The target is the protein component of ribonuclease P from Gammaproteobacteria, part of the enzyme that trims the 5′ ends of precursor tRNAs. Its binding site is an arginine-rich surface made up of loops, a piece of strand and part of a helix.

Target sequence: MPWRVWGALRVNNQVKWGTEPSRNPVDACLPRQVRLRRAGDFRNLFARPAISVDACFAVRARRNGDQPARLGLAVSKKCARRAVDRNRIKRVVRESFRCRRHRLHGIDLVVVCRQRAVTLPNSRLFPSLTAHWKRLCATS

The binder is an antibody Fv with this starting sequence: VH: QVQLVQSGAEVKKPGASVKVSCKASGYNLTDYAMHWVRQAPGQGLEWMGRILLADGITKYAPRLQDRVTMTRDTSTSTVYMELSSLRSEDTAVYYCASTTNENDYWGQGTTVTVSS VL: DVVMTQSPLSLPVTLGQPASISCKSSQSLLDSDSNKFLNWFQQRPGQSPRRLIYQISKRQPGVPDRFSGSGSGTDFTLKISRVEAEDVGVYYCLQGLPSSWLFGQGTRLEIK

Computed backbone of the complex, before any changes:
């Protein structure tokens, strides 16, 4: 698990500038300011086709005017009926984003869960997300 | 209290270089860019470039890209802007800024005077 | 090259009256996302600049609601519904392109 390779919280309170891939503390939550929360922002992202799609996820993205990357999640009950499954998918996506988000500077994005993701273990979901992030970085 | 504190005024001769520092305190700037903007006497604002503090990735204004270098020192939360081959037209107040949709922080400005 | 042109360059206004500042791009930007990142900055006398408006019309936190922005395409406007003494200063538009920031030349607002 890329985001679980370390666990030391001491990196935590210091300003750390990871070049690659970051090994941030396990308990570091994704800050609120990098979460996409407003309905209007979601509508704007859904006005465009997905720019990266695989069996697990579809990703929509737009430029945000030189702001930190922001992540929105679309994990519907239709995609994952059980709350525990939805929470697992959300946790995996957030942790993958947390590890790579500085490379995604200037991009607001929404990750849409597809039904296949629910049937796969985390060890398959993280490589899928990493591929999506790499495709987004190539366009910046 | 968030503060961006810049180094003091500089007087330089044409052809020299200047390096202005901008130290951040009271705020974790890891996720953000630091921009540099200058203002010649009686003139408007001119964007010089920016540096991403997490990765050190820069973009520079095309007019300045061959003379400007921006770096950061993460251990001291300090950003540097160096302008080489100075000309009298480079006389200005130089500002650092970390400005986003949610946060708007500016340094106090550093006067650089280029005169023979 | 894209140039941002402001008008008027000098704007004397009576206290309590409205003010309007125009900002125009020299050419239409094909990328509609680039047009979306139009900002307004204020520089009070002797102070560093501060951002007032981002994304054409959204106010920065702490900016009074008498400031509003509008526009599309190449034409953008900053309005102050009722000018107060603290509004004296120079106002700049900024187009935030992916490759660079482009400032307008500034509009000096003064009280008559």
């Amino acid at each position: 698990m890329p985001w679980r390779v370390w666990g030391a919280l001491r990196v935590n309170n210091q300003v750390k500038w990871g070049t690659e891939p970051s090994r941030n503390p396990v308990d570091a939550c994704l800050p609120r300011q990098v979460r996409l929360r407003r309905a209007g922002d979601f509508r704007n992202l859904f006005a465009r086709p997905a720019i990266s799609v695989d069996a697990c996820f579809a990703v929509r993205a737009r430029r945000n005017g030189d702001q930190p990357a922001r992540l929105g999640l679309a994990v519907s009950k239709k995609c994952a009926r059980r709350a525990v499954d939805r929470n697992r998918i959300k946790r995996v996506v957030r942790e993958s984003f947390r590890c790579r988000r500085h490379r995604l500077h200037g991009i607001d994005l929404v990750v849409v869960c597809r039904q296949r993701a629910v049937t796969l273990p985390n060890s398959r979901l993280f490589p899928s997300l990493t591929a999506h992030w790499k495709r987004l970085c190539a366009t910046s | 209290q968030v503060q961006l504190v810049q180094s003091g005024a500089e007087v330089k001769k044409p052809g020299a270089s200047v390096k202005v520092s901008c130290k951040a305190s009271g705020y974790n700037l890891t996720d953000y860019a630091m921009h540099w903007v200058r203002q010649a006497p009686g003139q408007g604002l001119e964007w010089m470039g920016r540096i991403l503090l997490a990765d050190g990735i820069t973009k520079y204004a095309p007019r300045l890209q061959d003379r400007v270098t921006m770096t950061r020192d993460t251990s001291t939360s300090t950003v540097y802007m160096e302008l080489s081959s100075l000309r009298s037209e480079d006389t200005a107040v130089y500002y650092c800024a970390s400005t986003t949709n949610e946060n708007d922080y500016w340094g106090q400005g550093t006067t650089v005077t280029v005169s023979s | 090259d894209v140039v941002m042109t402001q008008s008027p360059l000098s704007l004397p206004v009576t206290l309590g009256q409205p003010a309007s500042i125009s900002c125009k791009s020299s050419q239409s930007l094909l990328d509609s996302d680039s047009n979306k990142f139009l900002n307004w900055f204020q520089q009070r006398p002797g102070q560093s600049p501060r951002r007032l408006i981002y994304q054409i019309s959204k106010r920065q936190p702490g900016v009074p609601d008498r400031f509003s922005g509008s526009g599309s395409g190449t034409d953008f406007t900053l309005k102050i519904s009722r000018v107060e003494a603290e509004d004296v200063g120079v106002y700049y538009c900024l187009q935030g392109l992916p490759s660079s920031w482009l400032f307008g030349q500034g509009t000096r607002l003064e009280i008559k």

All structures and binding outcomes described here come from computation, not measurement. Binder residues are marked HC (heavy chain) or LC (light chain), and unmarked residues belong to the target. Numbering is sequential along each chain and follows no antibody scheme.

In the starting model, the binder grips the target segment from Arg63 to Pro68. LC Phe37 lies along its first half, HC His35 and HC Arg50 engage Asp66, and HC Asn101 meets Gln67. To either side, HC Asp31 pairs with Arg101 and LC Asp33 with Arg48. This design is the initial running best. Each variant is built on the running best and compared with it, and edits are carried forward only if predicted binding improves.

The first variant, HC p.Asp31Leu/p.Arg50Gly, is predicted to be strongly deleterious. HC Asp31, in CDR-H1, forms a salt bridge with Arg101, hydrogen bonds to His102 and rests against Pro68 and His102. HC Arg50, in CDR-H2, forms a salt bridge with Asp66. Neither leucine nor glycine can supply a charge, and the variant has no reliable pose. The lost ion pairs are a likely cause, although the two edits cannot be judged separately.

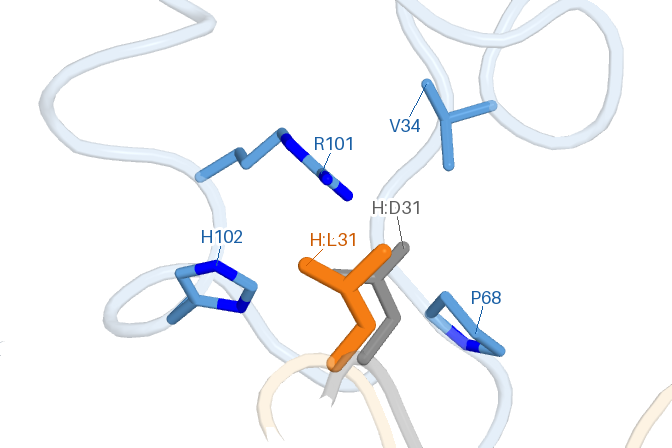
HC p.Asp31Leu laid onto the earlier design's pose, with the old side chain gray, the new one orange, and target residues including Pro68, Arg101 and His102 blue. Each close-up shows one of several predicted models, with close polar atoms joined by dashes; the text follows the consensus of the predictions, so the two can differ.

With LC p.Asp33Gln, predicted binding is essentially unchanged. This CDR-L1 aspartate forms a salt bridge with Arg48, whereas the neutral glutamine only grazes Arg48, Arg62 and Arg63 in a shifted pose. The ion pair appears to contribute little here, as often happens when water competes for both charges.

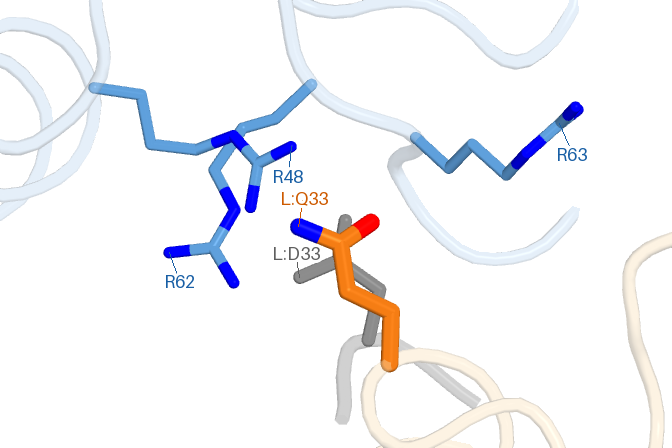
LC p.Asp33Gln beside target Arg48, Arg62 and Arg63.

HC p.Asp55Glu, in CDR-H2, is predicted to be neutral. Aspartate hardly reaches Trp17, His102 and Arg103, but glutamate, longer by one methylene, lies against Arg103 and forms a salt bridge with it. The pose moves, and LC Pro98 trades Arg63 for Gly65. The cost of ordering flexible, hydrated side chains may cancel the gain.

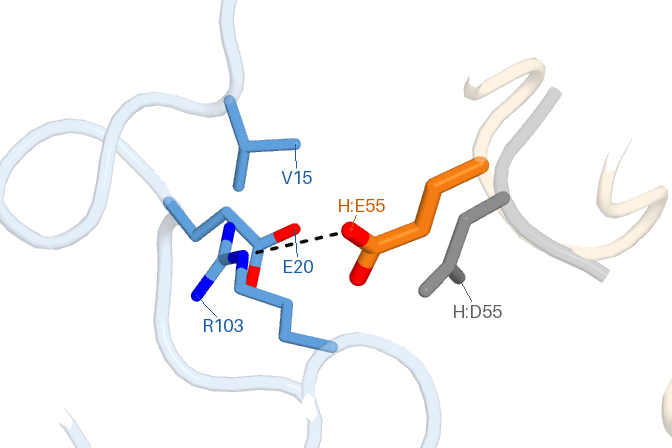
HC p.Asp55Glu near target Val15, Glu20 and Arg103, with the old binder laid onto the new pose.

For HC p.Thr30Ser/LC p.Phe37Ile, predicted binding is much weaker. HC Thr30, in CDR-H1, only brushes His102, while the ring of LC Phe37, in CDR-L1, covers Arg63, Asn64 and Gly65. The variant cannot be placed with confidence. A branched isoleucine is probably a poor substitute for a flat ring against this stretch, though the serine may share responsibility.

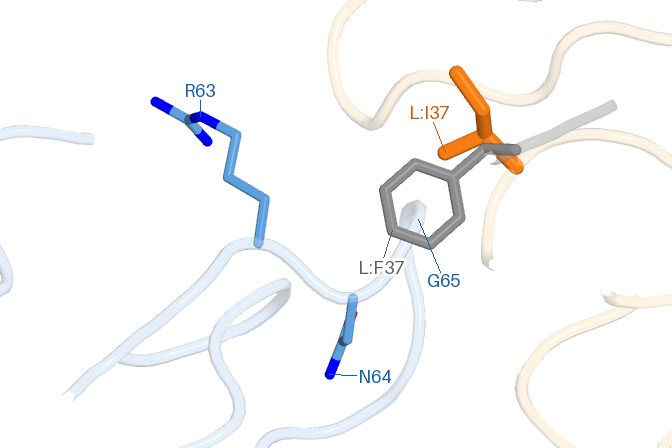
LC p.Phe37Ile laid onto the earlier design's pose, with target Arg63, Asn64 and Gly65.

HC p.Ala54Ser/LC p.Ser32Asp is expected to reduce affinity. The methyl group of HC Ala54, in CDR-H2, sits against His102, and LC Ser32, in CDR-L1, lies just within reach of Arg48. An acid near that arginine looks attractive, yet no dependable pose emerges. Either a hydroxyl at a packing position or another charge in an already acidic loop could be the cause.

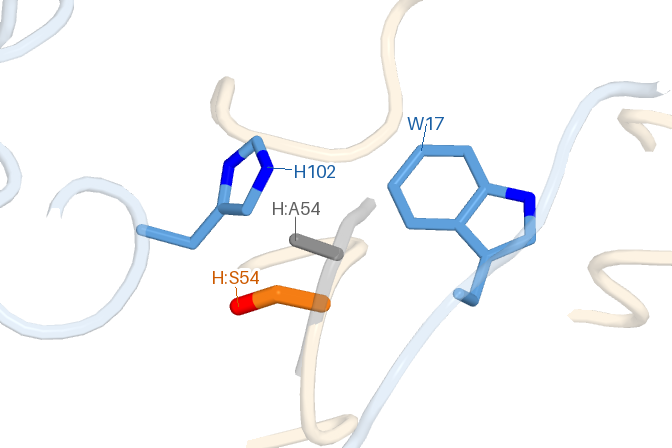
HC p.Ala54Ser laid onto the earlier design's pose, with target Trp17 and His102.

LC p.Phe37Tyr is predicted to be deleterious. The edit adds only a hydroxyl to the ring that covers Arg63 to Gly65, but the model no longer settles on a binding mode. There may be no room or hydrogen-bond partner for that group. Together with the isoleucine variant, this suggests a position suited to an unsubstituted aromatic ring.

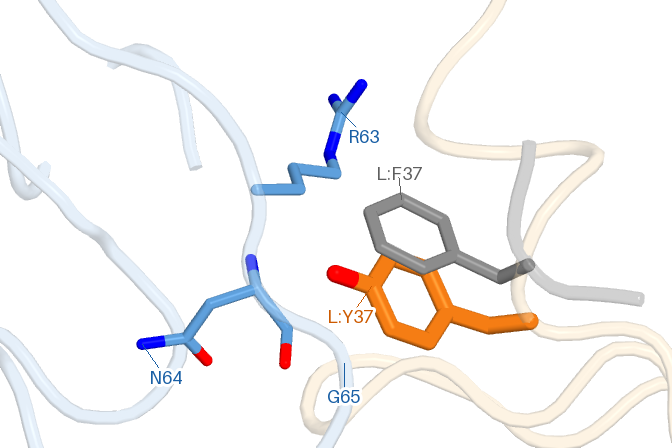
LC p.Phe37Tyr beside target Arg63, Asn64 and Gly65.

HC p.Thr30Asp leaves predicted binding about the same. Like threonine, aspartate makes only glancing contact with His102, and its charge finds no partner. The pose adjusts so that LC Pro98 leaves Arg63 for His105. Adding an acid is evidently not enough, even against a basic target.

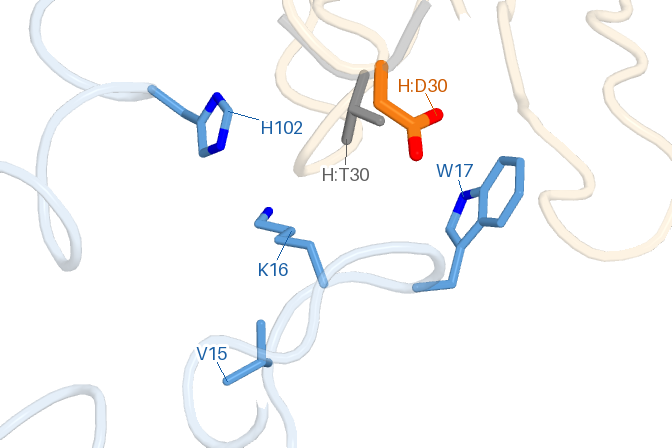
HC p.Thr30Asp with target Val15, Lys16, Trp17 and His102.

At the same position, HC p.Thr30Met is predicted to be neutral. The long, nonpolar methionine still only skims His102, although a shift in pose lets HC Asp55 form a salt bridge with Arg103. Tolerance of such different side chains suggests that HC position 30 lies at the rim of the interface. The starting design remains the running best.

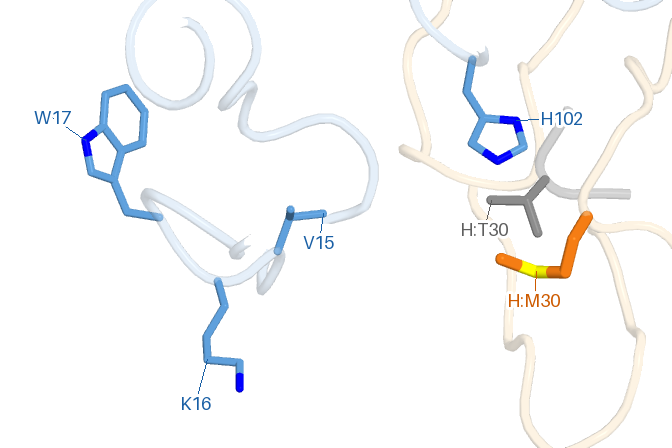
HC p.Thr30Met with target Val15, Lys16, Trp17 and His102.

LC p.Gly96Ile, in CDR-L3, is expected to enhance affinity greatly. The original glycine has no persistent contact with the target, whereas isoleucine packs against Gly65. The pose shifts, and LC Asp33 gains a hydrogen bond to the backbone of Arg63. Because Gly65 has no side chain, its backbone is open to close approach, and the isoleucine plausibly fills a gap there. It may also stiffen its own loop. This variant becomes the running best.

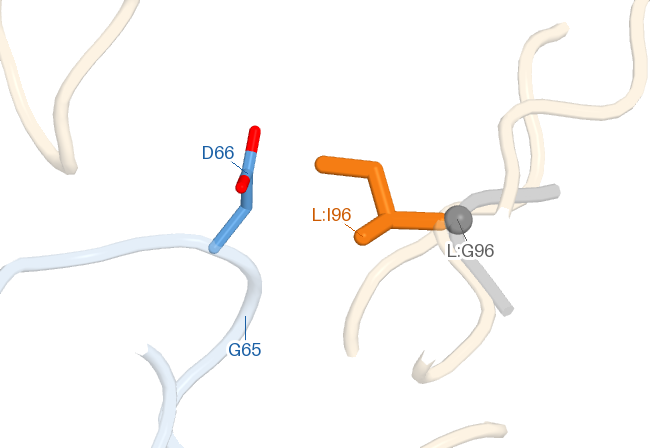
LC p.Gly96Ile near target Gly65 and Asp66, with the old binder laid onto the new pose.

On this background, HC p.Asp31Gln/p.Tyr32Val makes predicted binding much weaker. Both original CDR-H1 residues lean on Pro68, while HC Asp31 pairs with Arg101 and HC Tyr32 hydrogen bonds to Gln33. Glutamine lacks the charge, and valine lacks both the hydroxyl and the aromatic face that suits proline. No trustworthy pose results, and either edit could account for the loss.

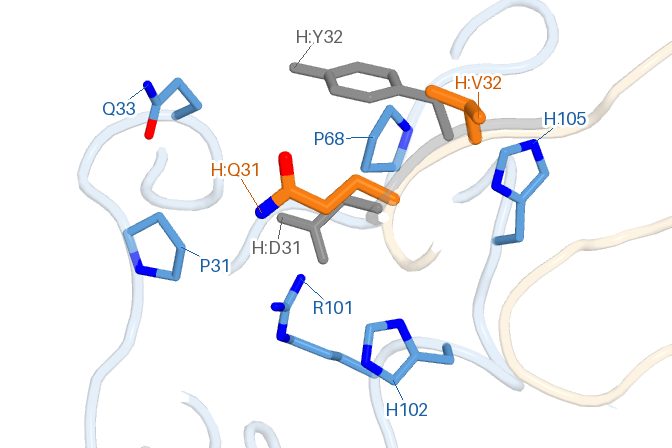
HC p.Asp31Gln/p.Tyr32Val among target residues including Gln33, Pro68, Arg101 and His102.

HC p.Asp31Glu/LC p.Ile96Gln is predicted to be deleterious. The glutamate keeps the salt bridge with Arg101 but gives up the packing against Pro68. The polar glutamine merely grazes Gly65 and Asp66, and in the altered pose LC Asp33 loses its hydrogen bond to the Arg63 backbone. Both chains lose close contact, so neither edit can be singled out from this variant.

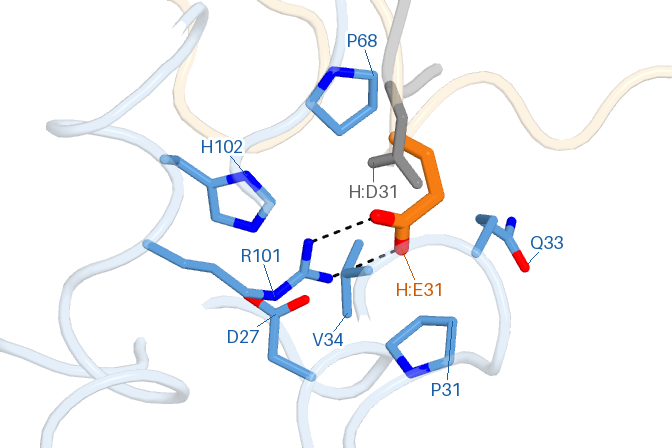
HC p.Asp31Glu among target residues including Gln33, Val34, Pro68 and Arg101.

Made alone, HC p.Asp31Glu is expected to reduce affinity. The Arg101 salt bridge again survives and the Pro68 contact again disappears. As the pose moves, HC Asn101 gains hydrogen bonds to Gln67 and the backbone of Asn64, but these do not compensate. The shorter aspartate seems to fit because it can pair with the arginine while staying close to the proline.

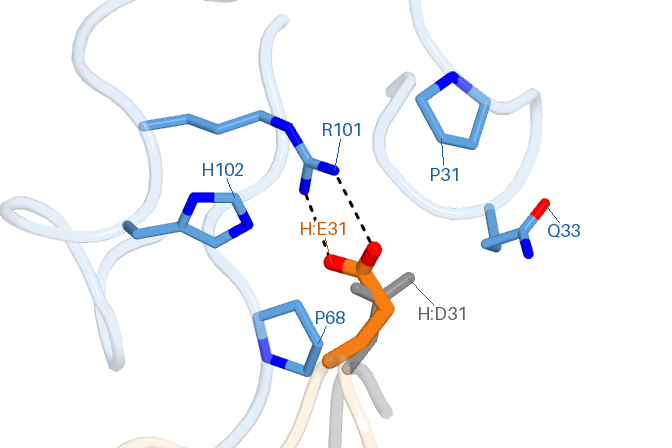
HC p.Asp31Glu with target Pro31, Gln33, Pro68, Arg101 and His102.

Predicted binding is sharply reduced by HC p.Leu52Asn. This CDR-H2 leucine presses against His105, whereas asparagine scarcely reaches it in the shifted pose. The two side chains branch alike, but the amide is smaller and costly to withdraw from water. Nonpolar contact with the histidine ring therefore appears to be an important support for the interface.

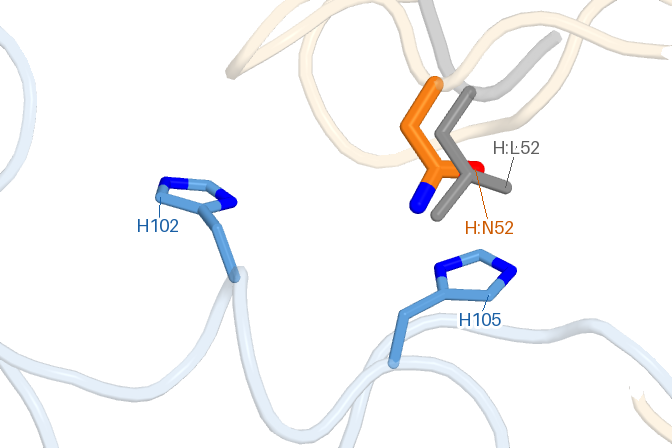
HC p.Leu52Asn beside target His102 and His105.

HC p.Asp31Ser is predicted to be strongly deleterious. Serine retains the packing against Pro68 and, with the pose displaced, makes a backbone hydrogen bond with His105, but the Arg101 salt bridge is gone. Glutamate keeps the charge without the packing, while serine keeps the packing without the charge and suffers more. Both features seem to matter, with charge probably the more important.

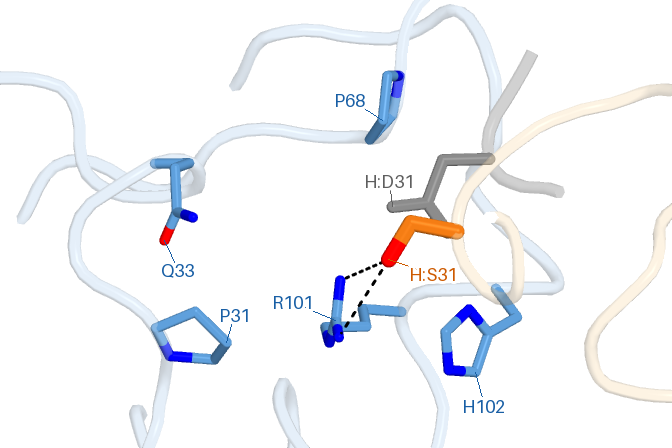
HC p.Asp31Ser with target Pro31, Gln33, Pro68, Arg101 and His102.

With HC p.Lys59Gln/p.Thr99Pro, predicted binding is effectively unchanged. At HC position 59, in CDR-H2, neither lysine nor glutamine holds a lasting contact with the target. HC Thr99, in CDR-H3, lightly touches Asp66 and Gln67, and proline keeps only the faint contact with Gln67. The pose shifts, but these side chains apparently have little to lose. Neither edit is kept.

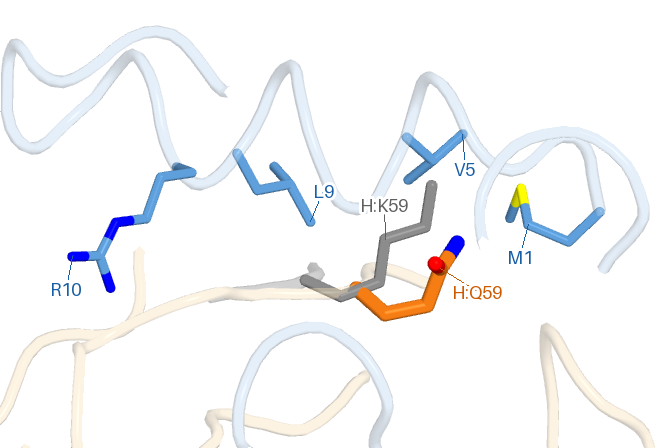
HC p.Lys59Gln with target Met1, Val5, Leu9 and Arg10.

LC p.Asp31Lys/p.Ser34Pro, in CDR-L1, gives weaker predicted binding. In the running best, LC Asp31 forms a salt bridge with Arg63 and LC Ser34 has no stable target contact. After the edits, the pose changes, the lysine finds no steady partner, and the proline just brushes Arg48. Charge reversal beside an arginine is a plausible cause, although proline could also distort the loop.

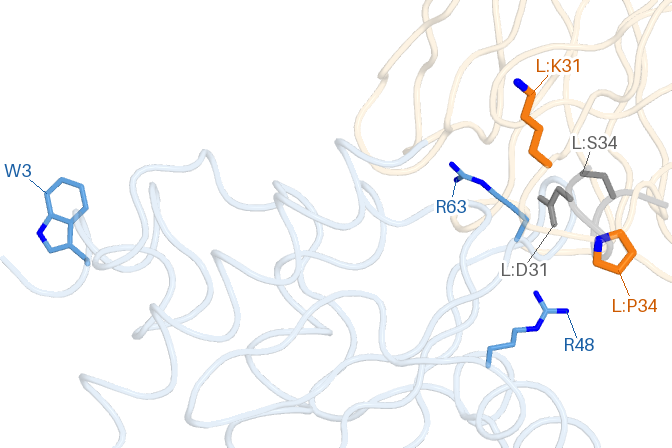
LC p.Asp31Lys/p.Ser34Pro near target Trp3, Arg48 and Arg63.

HC p.Thr100Val/LC p.Ser99Thr is predicted to be beneficial. In CDR-H3, valine touches Gln67 as lightly as threonine does, and in CDR-L3 the new threonine loses the serine's marginal contact with Trp6. The pose shifts, giving HC Thr99 a backbone hydrogen bond with Gln67 while HC Asn101 stops packing against that residue. These contacts do not clearly explain the gain, and neither edit can be credited alone. Both are carried into the new running best.

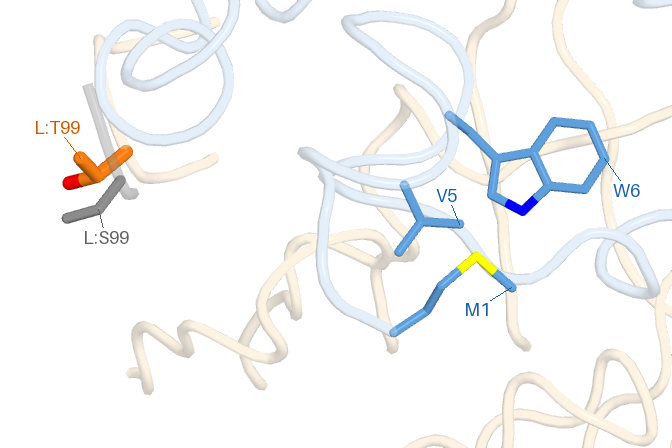
LC p.Ser99Thr with target Met1, Val5 and Trp6.

The best design overall thus combines HC p.Thr100Val with LC p.Gly96Ile/p.Ser99Thr. Its predicted binding is much stronger than that of the starting design, and its interface is modelled with confidence.

Final sequence: VH: QVQLVQSGAEVKKPGASVKVSCKASGYNLTDYAMHWVRQAPGQGLEWMGRILLADGITKYAPRLQDRVTMTRDTSTSTVYMELSSLRSEDTAVYYCASTVNENDYWGQGTTVTVSS VL: DVVMTQSPLSLPVTLGQPASISCKSSQSLLDSDSNKFLNWFQQRPGQSPRRLIYQISKRQPGVPDRFSGSGSGTDFTLKISRVEAEDVGVYYCLQILPTSWLFGQGTRLEIK

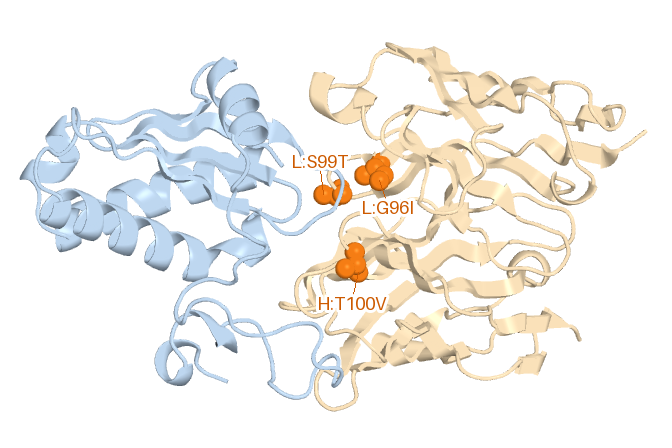
The whole final complex, with the target pale blue, the binder pale orange and the side chains that differ from the start shown as orange spheres.

Against this target, the predictions favor close nonpolar packing supported by precisely placed acids. On the light chain, they favor phenylalanine at LC position 37, lying across Arg63 to Gly65, and a bulky aliphatic side chain at LC position 96, where isoleucine against Gly65 is the one improvement traced to a single edit. On the heavy chain, they favor a short acid at HC position 31, reaching both Arg101 and Pro68, and leucine at HC position 52 against His105.

Evidence from paired edits is less direct, but it supports keeping HC Tyr32 against Pro68, HC Ala54 against His102 and LC Asp31 near Arg63, and retaining HC Val100 with LC Thr99. The final model also holds Asp66 through HC His35, which is untested, and Gln67 through backbone hydrogen bonds with CDR-H3.

The predictions disfavor neutralizing or lengthening HC Asp31 and introducing polar groups at HC Leu52 or LC Phe37, and they suggest caution with positive charge near Arg63. An extra acid at the rim or a new salt bridge to Arg103 brings no predicted benefit by itself. On this basic surface, the clearest predicted gain comes from fitting a nonpolar side chain against exposed loop backbone.